# Mutating a minibinder against a PadR-like regulator

Our target was a PadR-like family transcriptional regulator from Halobacteria, or possibly one domain of it: MVNEDWQNSATDPVLRLLYEAGIAVSPGAITLNLQYQLERPPSRSTVTRAIEGLSDQGLITKMDPEKPYYTLTEEGEEYAEKNISV

We began with this 74-residue minibinder: MALSERELFERAEAALSEAADEFVERRERAGEPPPDVRRPLRYDPEFGAALEDVIDKNPDVRRFKGRFRRLLRR

The two are predicted to dock like this:
């Protein structure tokens, strides 16, 4: 369910996946995990746009700016806890 | 330019993430299902072992071993 222009169908799945992961994860690993875990997975391009939107909102970030591994910021963790139940 | 504990932890996590990404890529090349990145130590013993190997052998990662094992064991 998308409510904002920075969101798409992958925003919630990506945020939930990163909230549960114990390490920062690459866009490729995110996509493959969602494709395996969901009955109707988002495309790679939809995941990429979700990552860009989440990053622009300050909800996820790269751990190392030179490496493509994303994790939740403190704000992102709070957002996930408030906006993504169960 | 001394690195803060946060920056040291972030670099350590990046090393774990790189190892995880290489493992995911190896499985993809083999036509196998990806490991579940949400639960590295719980449901995929081979994936968990690869990450624990990095934790035990890389001094920069090892300094945060307790934190990483708690995070990965969720």
């Amino acid at each position: 369910m998308v409510n904002e222009d920075w969101q798409n169908s992958a925003t919630d799945p990506v945020l939930r996946l990163l909230y549960e992961a114990g390490i920062a994860v690459s866009p490729g690993a995110i996509t493959l995990n969602l494709q395996y875990q969901l009955e109707r997975p988002p495309s790679r391009s939809t995941v990429t746009r979700a990552i860009e939107g989440l990053s622009d909102q300050g909800l996820i970030t790269k751990m190392d700016p030179e490496k493509p591994y994303y994790t939740l910021t403190e704000e992102g963790e709070e957002y996930a806890e408030k906006n993504i139940s169960v | 330019m001394a690195l803060s504990e946060r920056e040291l932890f972030e670099r350590a996590e990046a090393a774990l993430s790189e190892a995880a990404d290489e493992f995911v890529e190896r499985r993809e090349r083999a036509g196998e299902p990806p490991p579940d990145v949400r639960r590295p130590l719980r449901y995929d013993p081979e994936f968990g072992a690869a990450l624990e190997d990095v934790i035990d052998k890389n001094p920069d990662v090892r300094r945060f071993k307790g934190r990483f094992r708690r995070l990965l064991r969720r």

Let's start with the site. The binder's first helix lay across target loops carrying I23, A24, S26, M63 and Y69. The binder loop that followed met helical target residues L17, E20, L32, N33 and Y36, while the binder's tail reached target G22.

Every structure and effect here came from computing and comparing modelled interfaces, not from measurement. Each design was judged against the parent sequence, meaning the best so far, and only improvements were carried forward.

## E10W/R39N

With E10W/R39N, predicted binding was essentially unchanged, so neither mutation was kept. In the first helix, tryptophan rested against target M63, which glutamate had only grazed. In the loop, asparagine lost arginine's faint touch on target E20. Binder L72 also gained contact with target I23, without net benefit.

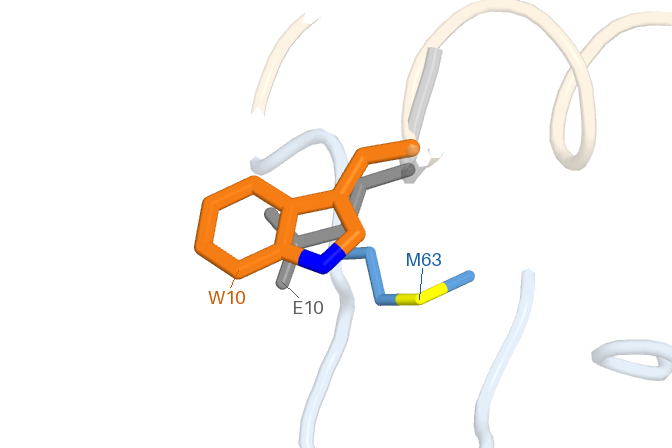
E10W beside target M63, with the old side chain gray, the new one orange and target residues blue. These views use one predicted model apiece and draw its polar contacts as dashes; the text counts only contacts that most of the models share.

## V24Y

V24Y was expected to hurt badly. Like valine, the first-helix tyrosine lay against target A29, and it added a hydrogen bond to target N33. That gain doesn't explain the result, though the large ring may have been hard to accommodate.

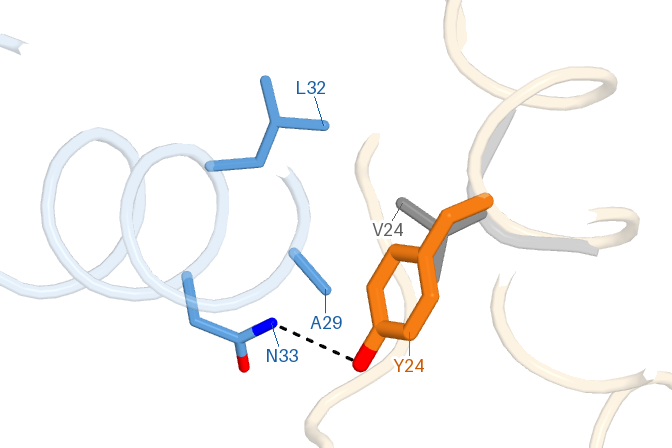
V24Y with target A29, L32 and N33.

## V37H

Predicted binding was far weaker with V37H. This loop valine had nestled against target L17, V25 and N33, its backbone hydrogen-bonded to N33. With histidine, the binder could not be placed reliably, perhaps because a polar ring suited that largely greasy spot poorly.

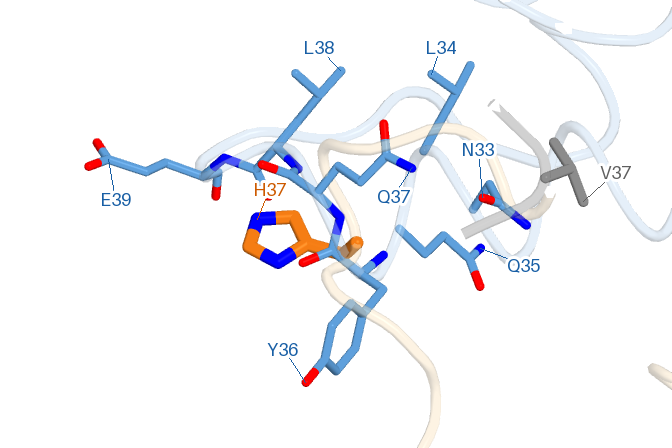
V37H overlaid on the parent's pose, near target N33, Y36 and Q37.

## D36P

D36P made predicted binding much weaker. The loop aspartate had only brushed target N33 and Q37, yet proline left the binding arrangement uncertain. Proline restricts the backbone, and may have disturbed the hydrogen bonds from neighbouring binder P35 and V37 to target N33.

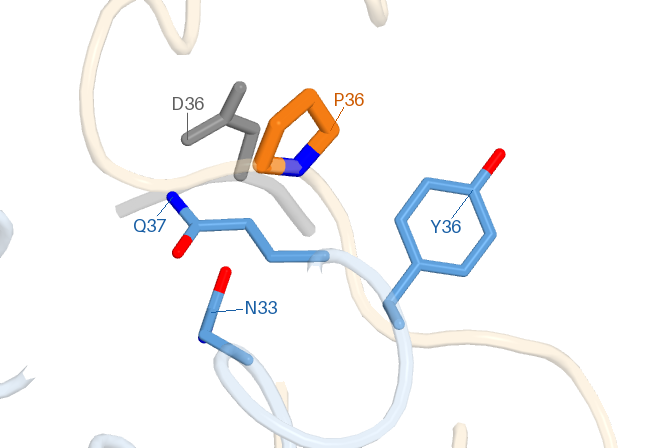
D36P with target N33, Y36 and Q37.

## E13S/E28M

Together, E13S/E28M were expected to hurt greatly. In the first helix, binder E13 had touched target I23 and M63 and hydrogen-bonded to the target's A24 backbone, while binder E28 leaned on target L32. No dependable complex emerged, and we couldn't assign the loss to either mutation alone.

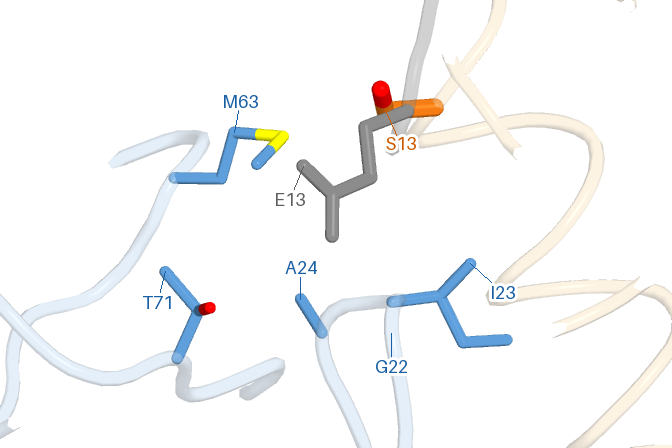
E13S with target I23, A24 and M63.

## E13N/Y43N

Predicted binding was stronger with E13N/Y43N, which became the parent sequence. Binder N13 kept glutamate's contacts with target I23, M63 and the A24 backbone, using a shorter, neutral side chain. Loop position 43 had no lasting target contact before or after.

Elsewhere, binder R38 reached target Q37, binder F68 met target I23, and binder R39 formed a backbone-to-backbone hydrogen bond with target E20. Binder V24, E28 and V37 let go of target A29, L32 and V25, respectively. The interface seemed to have resettled, and either mutation could have been responsible.

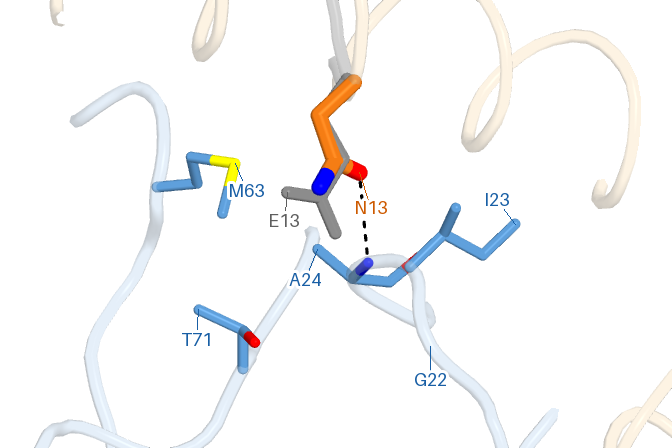
E13N with target I23, A24 and M63.

## A14M/E28I

A14M/E28I left predicted binding far weaker. Both first-helix positions had hardly reached the target. Now methionine met target D64, K67 and Y69, and isoleucine met target L32 and Y36. But binder R39 lost its backbone bond, and binder F68 and L71 lost their packing, possibly outweighing those gains.

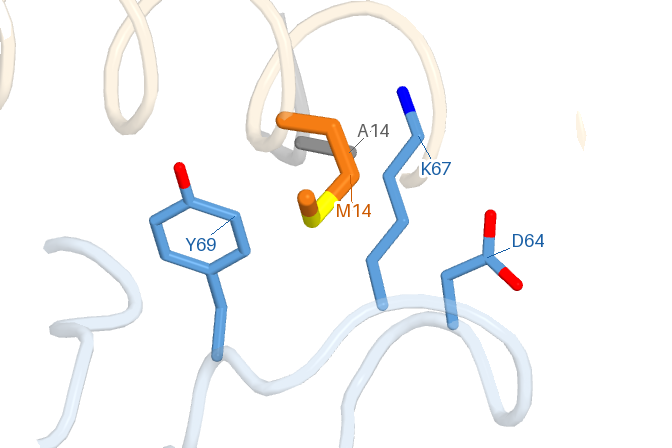
A14M with target D64, K67 and Y69.

## P33L/R38D

The loop pair P33L/R38D was expected to hurt severely. Proline had sat against target Y36, and arginine against target L17, E20 and Q37. The new design had no trustworthy placement. Aspartate may have repelled target E20, although losing proline's rigidity could also have mattered.

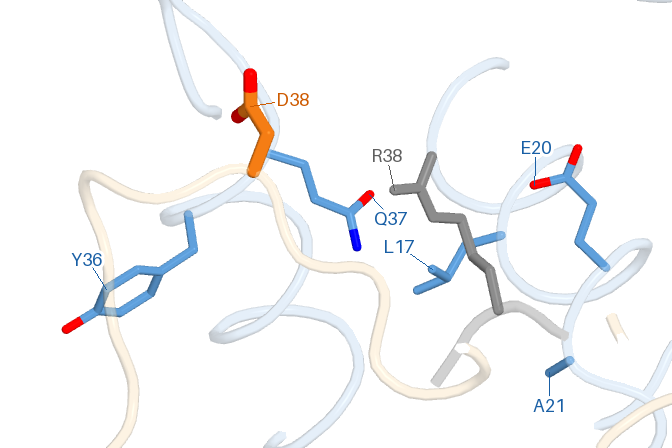
R38D overlaid on the parent's pose, near target L17, E20 and Q37.

## L71A

In the tail, L71A weakened predicted binding. Alanine still touched target G22, as leucine had, so no partner was lost. The smaller side chain presumably buried less surface.

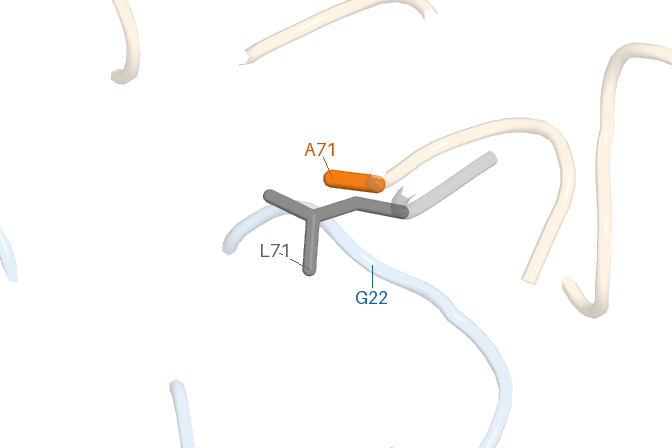
L71A beside target G22.

## V37L/L72E

For V37L/L72E, predicted binding was much weaker. The loop leucine kept its backbone bond to target N33 but traded target L17 for V25 and A29. In the tail, glutamate gave up leucine's contact with target I23, plausibly because charge suited that hydrophobic surface poorly. Binder F68 also left I23, and binder R74 lost its links to target Y19 and E77.

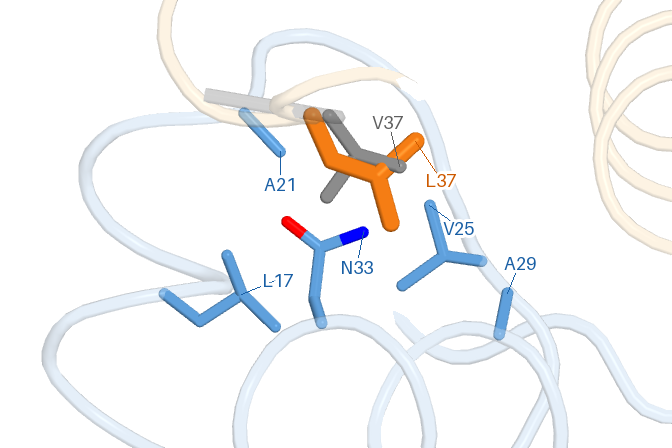
V37L with target L17, V25, A29 and N33.

## P40I

P40I was expected to hurt. The loop proline had skimmed target A21, whereas isoleucine settled on target I23. Binder R38 gained a salt bridge to target E20, but binder D36 lost its hydrogen bond to target Q37. Proline's value may have lain in shaping the loop.

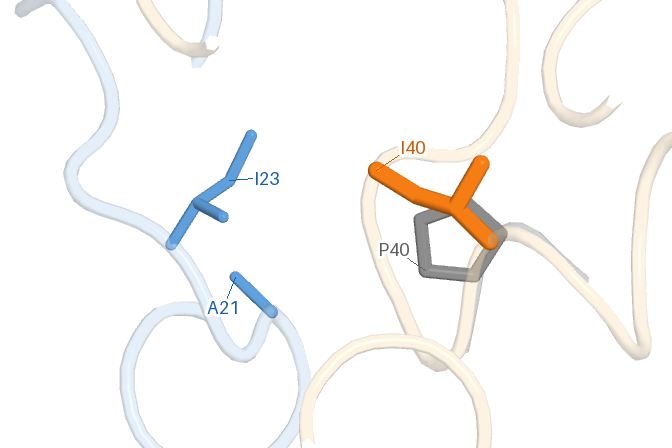
P40I with target A21 and I23.

## L72F

Predicted binding became far weaker with L72F. Leucine had rested on target I23, but phenylalanine found no stable partner. The tail rearranged: binder R70 replaced R74 at target Y19 and E77, and binder L71 left target G22. Being hydrophobic was apparently not enough here.

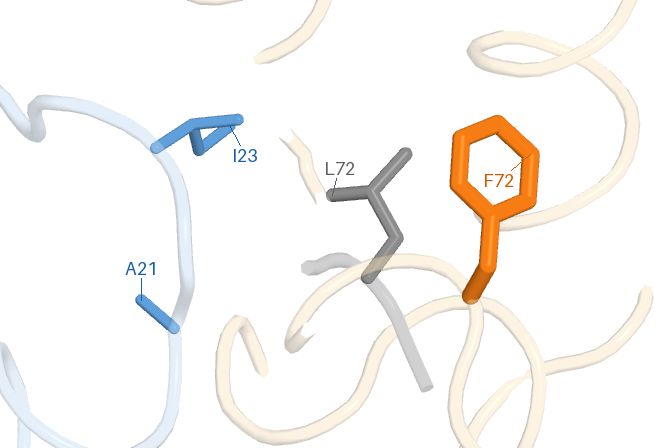
L72F with target A21 and I23.

## R39K

R39K gave weaker predicted binding. In the loop, lysine preserved both the backbone bond and the packing with target E20, but not the salt bridge. Both side chains are positive, so arginine's longer reach and forked tip probably mattered.

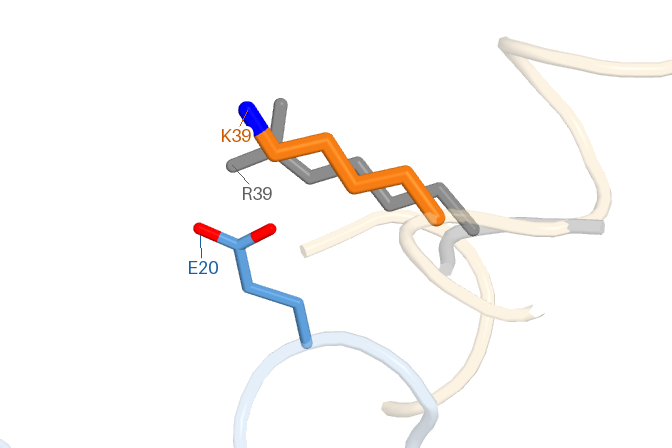
R39K beside target E20.

## L51E

In the second helix, L51E was expected to hurt substantially. Leucine's marginal contact with target I23 vanished, and the binder shifted, losing its R39 backbone bond and its F68 and L71 packing while regaining some starting contacts. Perhaps leucine had supported the binder's own fold in a way a charged residue couldn't.

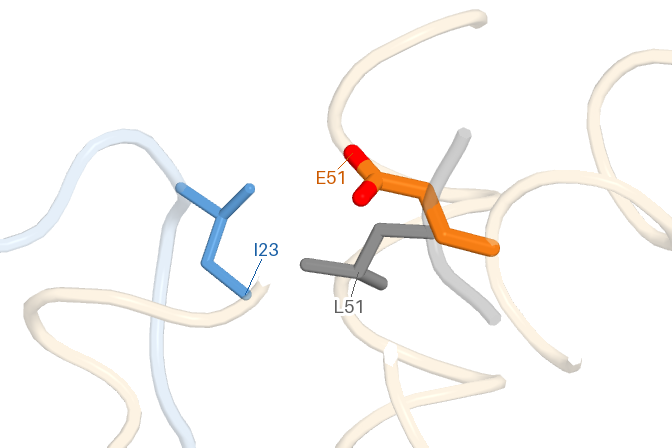
L51E with target I23.

## E10L

E10L produced much weaker predicted binding. Glutamate and leucine both lay against target M63 from the first helix, so the contacts offered no explanation.

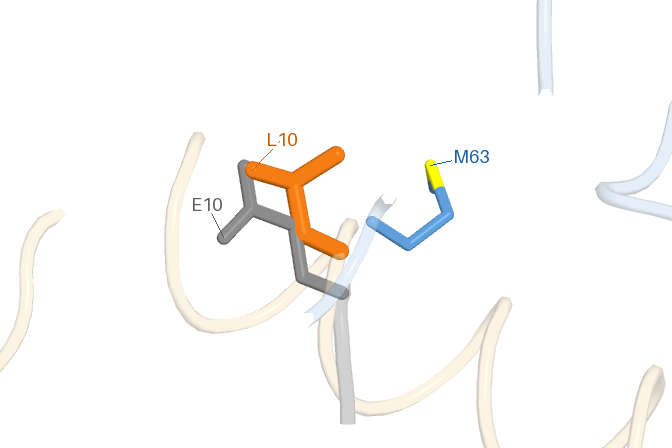
E10L beside target M63.

## L16R/R39K

With L16R/R39K, predicted binding was far weaker. The first-helix arginine still touched target I23, but binder N13 lost its hold on target I23 and A24, and binder E10 left target M63. The loop lysine lost target E20 altogether. R39K alone had cost less, suggesting that a charge beside target I23 added to the damage.

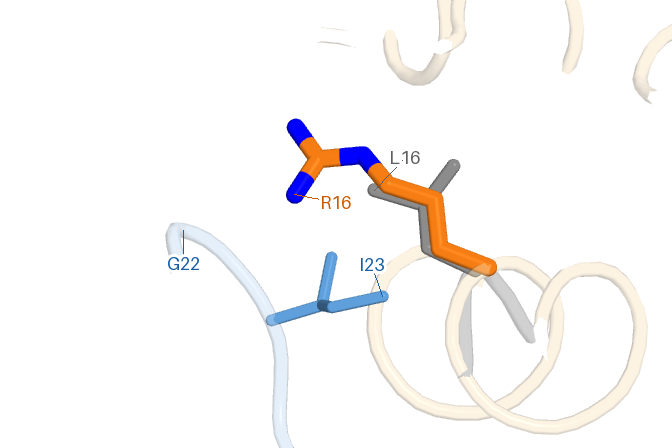
L16R with target G22 and I23.

## D21L/R38N

D21L/R38N was expected to hurt heavily. Leucine could not make the first-helix aspartate's hydrogen bond to target S26, and asparagine lacked the length that arginine had laid along target L17, E20 and Q37. The binder's position was unresolved, so either loss remained a possible cause.

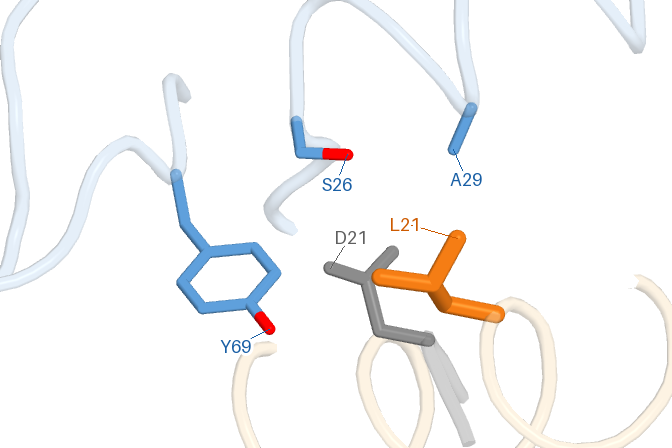
D21L with target S26, A29 and Y69.

## A14L

A14L was expected to help, and it was kept. Alanine had scarcely reached target Y69 from the first helix; leucine fitted against both target M63 and Y69, probably covering more hydrophobic surface. Binder D21 gained a hydrogen bond to target Y69. In the tail, binder R70 took over target Y19 from binder R74, which also lost target E77, and binder L72 left target I23.

Methionine had added contacts here too, but it came with E28I, so its poor result couldn't be blamed on position 14 alone.

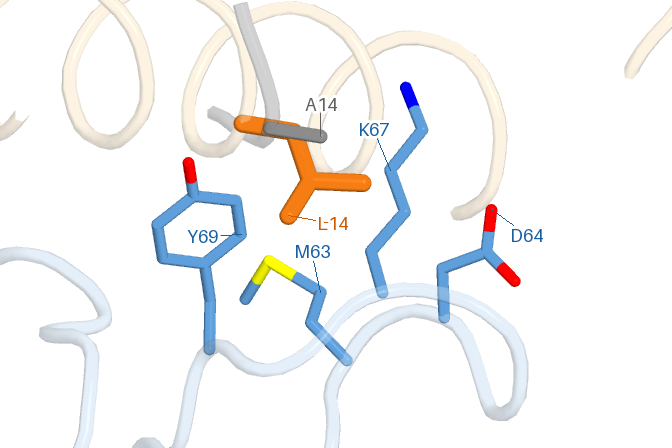
A14L with target M63, D64, K67 and Y69.

## What this target wants

The best design carried E13N/A14L/Y43N, and its predicted binding was far stronger than at the start, with a confidently modelled interface: MALSERELFERANLALSEAADEFVERRERAGEPPPDVRRPLRNDPEFGAALEDVIDKNPDVRRFKGRFRRLLRR

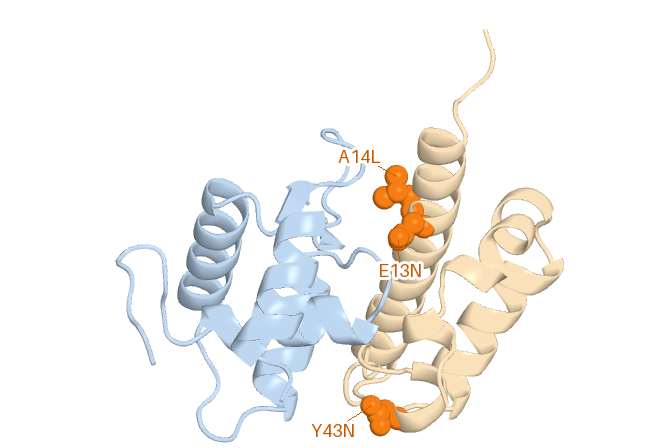
The final complex, with the target pale blue, the binder pale orange and the E13N/A14L/Y43N side chains as orange spheres.

So what should we take away? Along the binder's first helix, the predictions favored leucines at 14 and 16, covering target M63, Y69 and I23. Around them sat polar partners: binder N13 and S17 bonded to the target's A24 backbone, binder D21 to target S26 and Y69, and binder E18 paired with target K67. Glutamate was preferred to leucine at 10.

In the binder's loop, they favored a compact valine at 37, arginines at 38 and 39 beside target E20, and proline at 40. Binder P33 and P34 lay on target Y36, and backbone hydrogen bonds held target N33. Further on, they favored keeping binder leucines 51, 71 and 72, even where direct contact was slight.

The predictions argued against tyrosine at binder position 24, proline at 36, histidine at 37, phenylalanine at 72, and charges replacing leucines near target I23. Extra contacts alone were a poor guide: several designs gained them and were still predicted to bind more weakly.